User: The target is a VRR-NUC domain-containing protein from Veillonella.

Target sequence: MIEKDIERWLGIQLKKLGCIYMKFVSPGNDGVPDRIVVLPGGSVIFVELKDKKGVLMANQRIQVARLRKQGALVFVITGMVEAKLFVDDMERVIHELSSTRIPGNSHTTNH

Starting minibinder: MSLKEEYRKVLLELILLQRRFQRDFEANADDSDKGEAIFAEYLKEFREKDKKLRKLEEELKEEQ

A model of the two together, with the target as the first chain:
């Protein structure tokens, strides 16, 4: 499975969870993560997506480290198995975030 | 608690930490010294939890 197929599938799943999923391009900053994910509630995470054979290049490792040092969440997802696990993790976390949301005391018990 | 459950807990804590930082930082926008202290404490906590998250990721990969 090539990176493009994983990217398309991942975007569909994250949008179903209520996320915004978009390409991230920063001319002059080679190696930045190629996707931005905005969670319900406005939290932003960066995603670098690799197929199973893909490895981080040196410039990508530098940019990931730079973002993390600044306090940004960055995930490197390699292959379809990791992408599926990431979606499962995000689904659980997003559900917990909606259950503990304050202020407004809007608490929806759903099931 | 399973390793996967611990991973999800740390991820949730990181997101909540970021949201708490944003609110605290905005609430003190008129006091730059206090804002700097809030950000420095955020970075300390973020880096510790982010390292833990990455360690848990590696442990989960070893479990398959």
């Amino acid at each position: 499975m090539i990176e493009k197929d994983i990217e398309r599938w991942l975007g569909i799943q994250l949008k179903k969870l209520g996320c915004i999923y978009m390409k991230f391009v920063s001319p002059g900053n080679d190696g930045v993560p190629d996707r931005i994910v905005v969670l319900p509630g406005g939290s932003v995470i960066f995603v670098e997506l690799k197929d199973k054979k893909g490895v981080l290049m040196a410039n990508q490792r530098i940019q990931v480290a730079r973002l993390r040092k600044q306090g940004a969440l960055v995930f490197v997802i390699t292959g379809m198995v990791e992408a599926k696990l990431f979606v499962d993790d995000m689904e659980r976390v997003i559900h917990e975030l909606s259950s503990t949301r304050i202020p407004g005391n809007s608490h929806t018990t759903n099931h | 608690m399973s390793l996967k459950e611990e991973y999800r807990k740390v991820l949730l804590e990181l997101i909540l930490l970021q949201r708490r930082f944003q609110r605290d930082f905005e609430a003190n926008a008129d006091d730059s010294d206090k804002g700097e202290a809030i950000f420095a404490e955020y970075l300390k906590e973020f880096r510790e939890k982010d390292k833990k998250l990455r360690k848990l990721e590696e442990e989960l990969k070893e479990e398959q």

All structures and binding outcomes here are computed, not measured.

Is the Q18Y, F39Y variant predicted to bind more or less avidly than the starting template?

Advisor: Far less avidly. Binder Gln18, in the first helix, hydrogen-bonds to the target's Gly71 backbone and touches Leu73. Neither new tyrosine finds a steady contact, and the binder shifts, pulling its Ile15 off target Leu97.

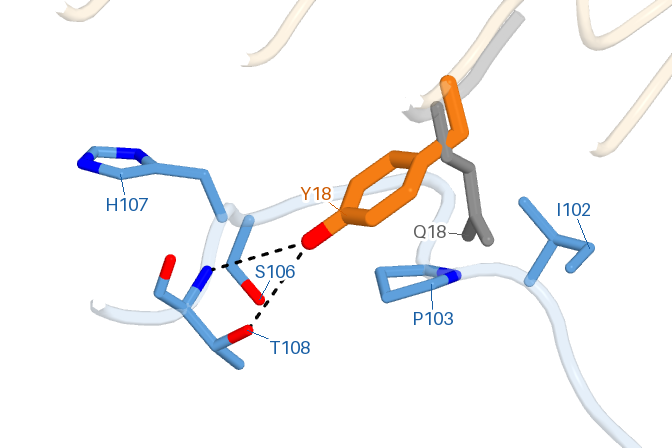
Q18Y near target Ile102 and His107, with the old binder laid onto the new pose: old side chain gray, new orange, target blue. Here and below, any dashes link polar atoms that lie close in one sampled model; the text goes by what most predictions agree on, which may be fewer bonds.

User: Is predicted binding lost with K4R and R8Q?

Advisor: No, it's gained, and this becomes the template. Binder Arg4 keeps lysine's salt bridge to target Asp89 and also lies against Leu85. Binder Gln8 trades a salt bridge with Asp89 for a hydrogen bond, but no longer puts positive charge beside target Arg92. Either change could be responsible.

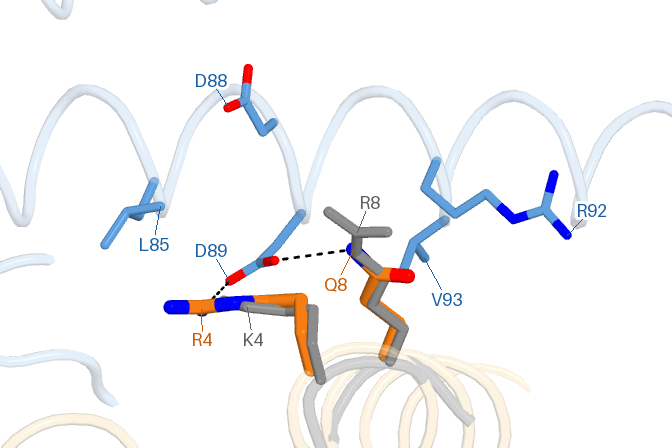
K4R and R8Q beside target Leu85, Asp89 and Arg92.

User: What do L11W and L53Y do to predicted binding strength?

Advisor: It falls sharply. Binder Trp11 keeps leucine's contacts with target Phe75 and Val93 and adds Phe86, Asp89 and Met90, while binder Tyr53 still meets Phe75. Contacts fade elsewhere, so the larger rings may crowd this hydrophobic patch.

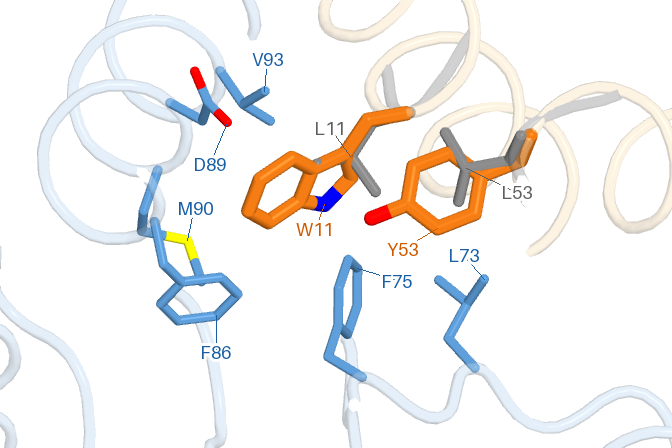
L11W and L53Y around target Phe75, Met90 and Val93.

User: How does L53F with R54Y stack up against the template?

Advisor: Far behind, as modelled. In the second helix, binder Phe53 adds target Leu73 to its Phe75 contact, and Tyr54 adds a hydrogen bond to the target's Ala72 backbone. But binder Tyr42 and Leu43 leave target Gly71 and Gln70, perhaps because the added bulk displaces their helix.

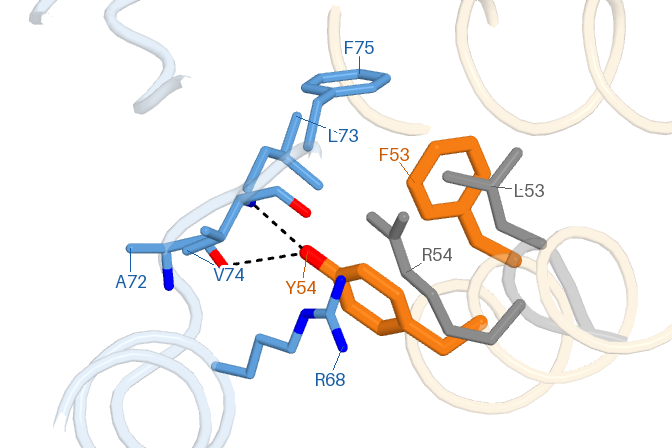
L53F and R54Y near target Arg68, Leu73 and Phe75.

User: Would dropping L14I with K61R mean missing a better binder?

Advisor: Yes, it is predicted to bind better and becomes the template. Binder Ile14 rests on target Leu73 as leucine did. Binder Arg61 keeps the salt bridge to target Glu82 and adds a hydrogen bond to the Val76 backbone, a plausible benefit, though neither mutation is tried alone.

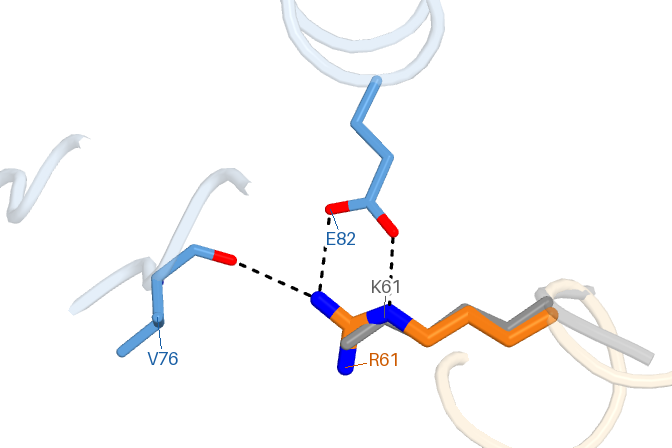
K61R beside target Val76 and Glu82.

User: Tag Q18K with R19E: better, worse or tie.

Advisor: A predicted tie, so the template stays. Binder Lys18 preserves the hydrogen bond to target Gly71. Binder Glu19 gives up arginine's hydrogen bonds to target Pro40 and Ser43 and its contacts with Gly41 and Leu97, but a salt bridge to target Arg101 may compensate.

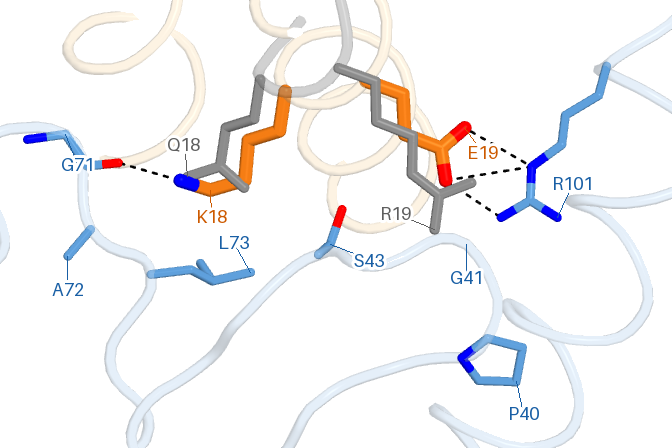
Q18K and R19E near target Ser43, Gly71 and Arg101.

User: Does R19E with R47H bind more or less avidly?

Advisor: About equally, by prediction. Binder Glu19 again pairs with target Arg101. Binder His47 keeps arginine's hold on target Lys69 and adds a hydrogen bond to the Arg68 backbone, without net benefit.

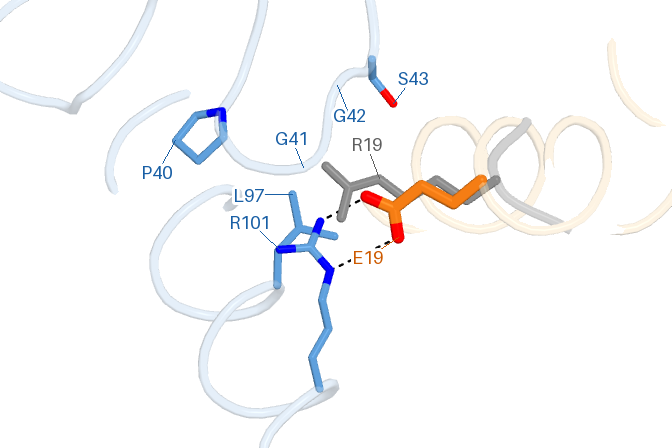
R19E near target Pro40, Ser43 and Arg101.

User: Is binding lost with K9Q and R47L?

Advisor: No, it is expected to hold about level. Binder position 9 has no steady contact either way. Binder Leu47 only grazes target Arg68 and Lys69, suggesting that arginine's hydrogen bond to the Lys69 backbone is dispensable.

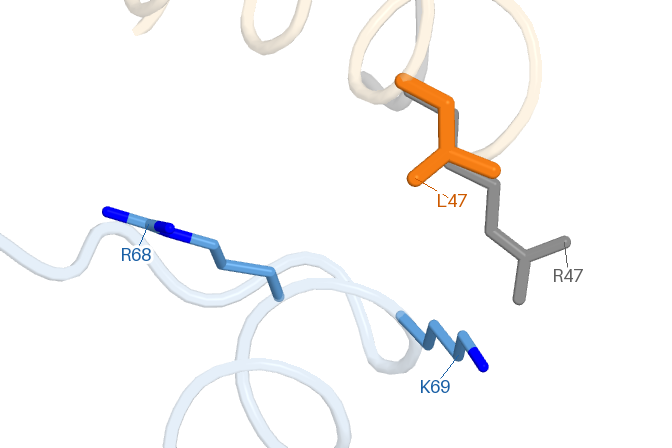
R47L beside target Arg68 and Lys69.

User: What is the impact of L16F and Q18Y?

Advisor: Predicted binding strength decreases. Binder Phe16 keeps leucine's contact with target Leu97 and reaches Thr100, but Tyr18 again forfeits the hydrogen bond to target Gly71. Since lysine kept that bond and tied, position 18 may need a flexible donor.

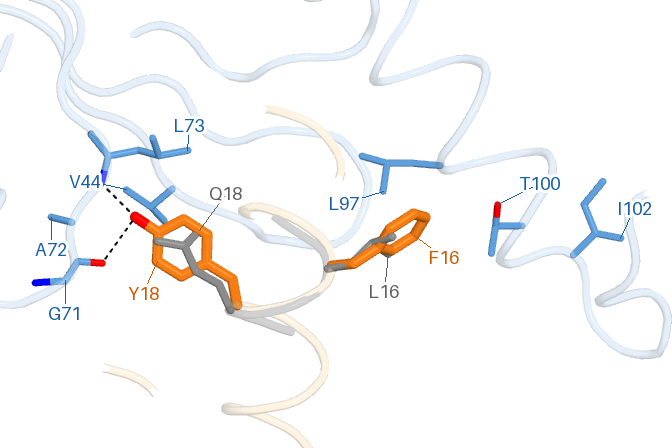
L16F and Q18Y near target Gly71, Leu97 and Thr100.

User: Where does R54W with R61K stand against the template?

Advisor: Behind it, in the prediction. Binder Trp54 lies along target Arg68, Val74 and Phe75 but loses arginine's hydrogen bond to Val74, and binder Leu53 leaves Phe75. Binder Lys61 only brushes target Glu82 and loses the Val76 bond. Either mutation could carry the cost.

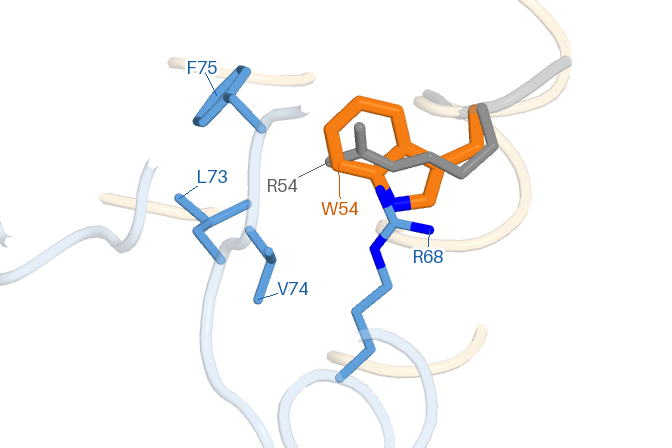
R54W beside target Arg68, Val74 and Phe75.

User: If I drop Y42W with F46Y, do I miss a better binder?

Advisor: No, predicted binding declines steeply. Binder Trp42 still touches target Gly71 but lacks tyrosine's hydrogen bond to it. Binder Phe46 nestles against target Arg68, Gly71, Ala72 and Leu73; tyrosine there bonds to the Ala72 backbone but leaves Arg68 and Leu73, apparently a poor trade.

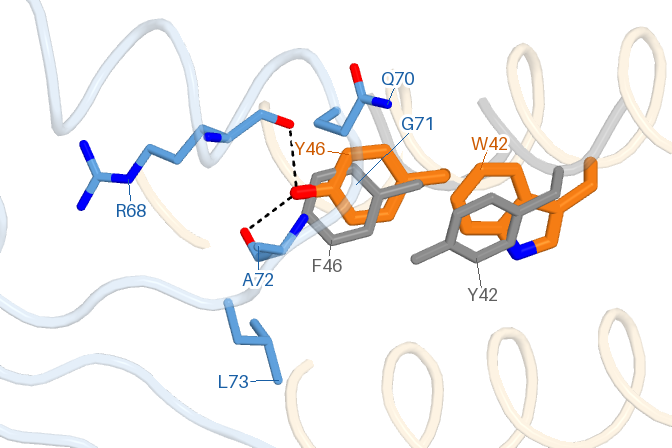
Y42W and F46Y around target Arg68, Gly71 and Ala72.

User: Better, worse or tie for I14F with D50E?

Advisor: Much worse, as computed. Binder Phe14 stays on target Leu73, and Glu50 forms a salt bridge with target Arg68, which the template's aspartate only skims. Yet binder Tyr42 loses target Gly71, suggesting that the larger side chains disturb the fit.

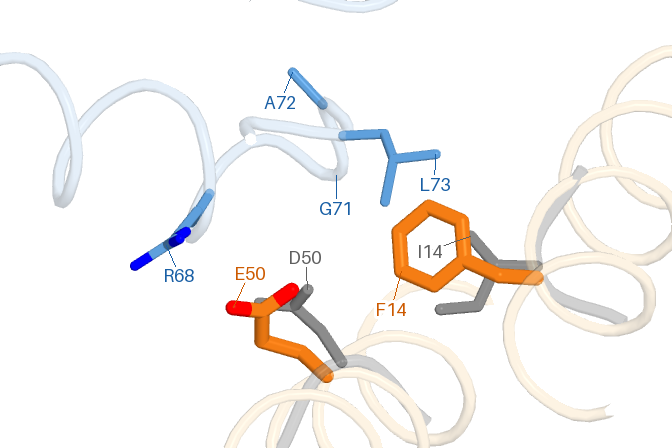
I14F and D50E near target Arg68 and Leu73.

User: Is L43M with F46L more or less avid than the template?

Advisor: It is predicted to be less avid. Binder Met43 loses leucine's contact with target Gln70, and Leu46 retains only target Gly71. Binder Tyr42 also lets go, so the phenylalanine ring may help seat this stretch of helix.

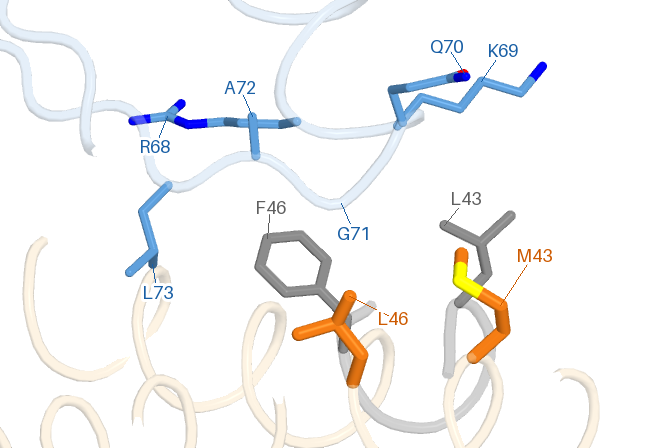
L43M and F46L beside target Gln70, Gly71 and Leu73.

User: Do K9Y and L16F cost any binding?

Advisor: Yes, predicted binding drops greatly. In the template, binder Lys9 has no steady partner and Leu16 touches target Leu97. The variant cannot be placed reliably on the target, so contacts cannot explain the result.

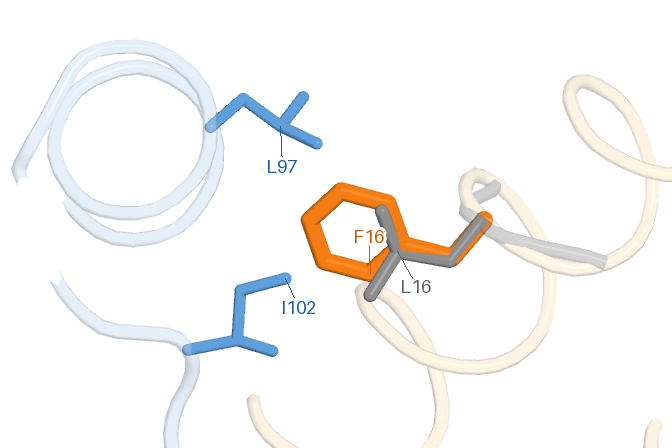
L16F near target Leu97 and Ile102, with the variant laid onto the template's pose.

User: How do R19E and Y42V affect binding strength?

Advisor: It decreases in the model. Binder Glu19 again finds target Arg101, while Val42 makes no steady contact and binder Gln18 also loses its bond to target Gly71. Because R19E appeared in level variants, removing the tyrosine is the likelier cause.

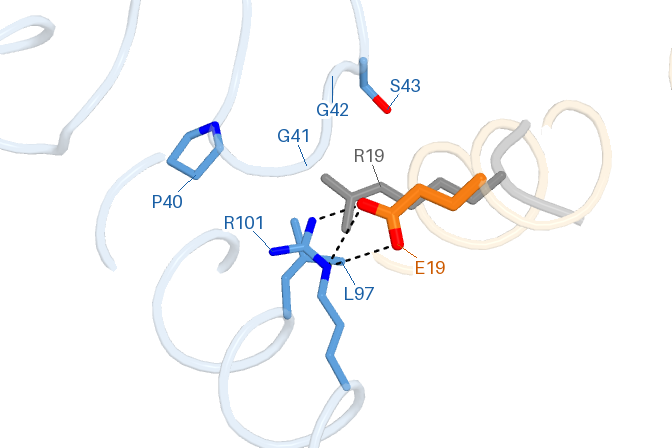
R19E near target Gly41, Leu97 and Arg101.

User: How does Y7F with F46Y compare with the template?

Advisor: It is predicted to trail. Binder Phe7 stays against target Asp89 and gains Phe75. Binder Tyr46 again bonds to target Ala72 while losing Arg68 and Leu73, which suggests that a hydroxyl fits this site poorly.

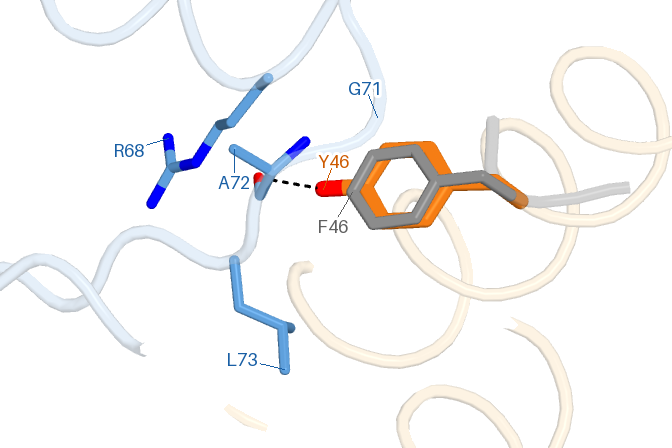
F46Y beside target Arg68, Ala72 and Leu73.

User: Would skipping F39Y with R54A mean passing up a better binder?

Advisor: No, it is expected to bind about the same. Binder Tyr39 hydrogen-bonds to the backbone of target Gln70, which phenylalanine only grazed. Binder Ala54 loses all of arginine's contacts, but also removes a positive charge near target Arg68. These effects may cancel.

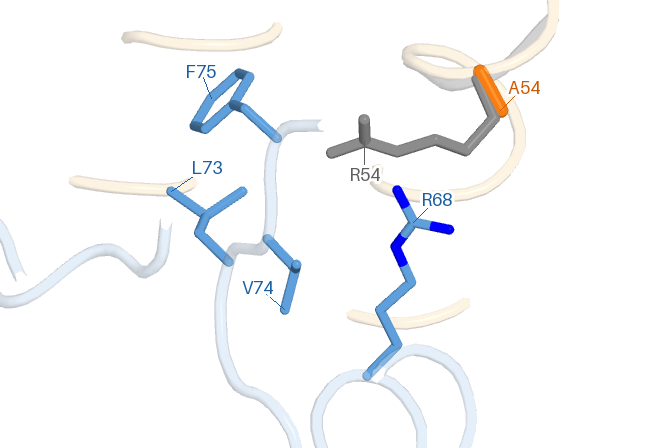
R54A near target Arg68 and Val74.

User: Which tag fits Y42T with F46N: better, worse or tie?

Advisor: Worse, by prediction. Binder Thr42 loses tyrosine's hold on target Gly71. Binder Asn46 hydrogen-bonds to Gly71 but abandons target Arg68, Ala72 and Leu73. Small polar side chains seem unable to replace these rings.

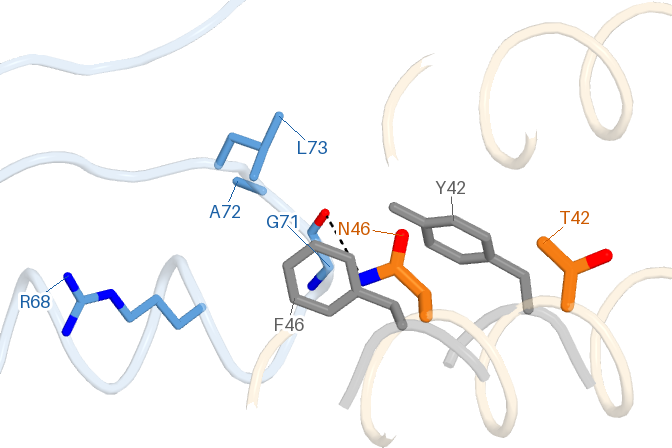
Y42T and F46N around target Gly71, Ala72 and Leu73.

User: Which design is best overall, and what does this target want?

Advisor: The best carries K4R, R8Q, L14I and K61R, and is predicted to bind better than the start, with a confidently modelled interface.

Final sequence: MSLREEYQKVLLEIILLQRRFQRDFEANADDSDKGEAIFAEYLKEFREKDKKLRKLEEELREEQ

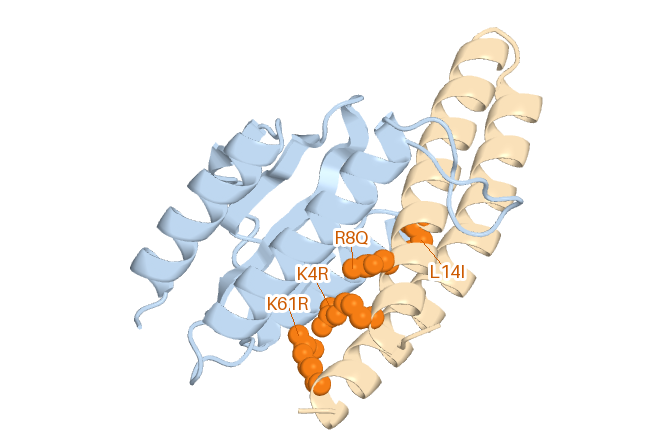
The whole final complex, target pale blue and binder pale orange, with side chains changed from the start as orange spheres.

Every round paired mutations, so preferences at single positions are inferences. The predictions favor medium-sized aliphatic side chains at binder positions 11, 12, 14, 15, 16 and 53, covering target Leu73, Phe75, Val93 and Leu97. Around target Gly71, they favor binder Tyr42 for its hydrogen bond, Phe46 for its close fit, and a flexible donor such as glutamine or lysine at 18.

Among polar contacts, they favor binder Arg4 and neutral Gln8 facing target Asp89, and binder Arg61 reaching target Glu82 and Val76. Binder positions 19 and 47 look tolerant, and 54 may accept alanine.

The predictions argue against replacing binder Tyr42 or Phe46, and against aromatic rings at binder positions 11, 14, 16, 18, 53 and 54, where added local contacts often come with losses elsewhere.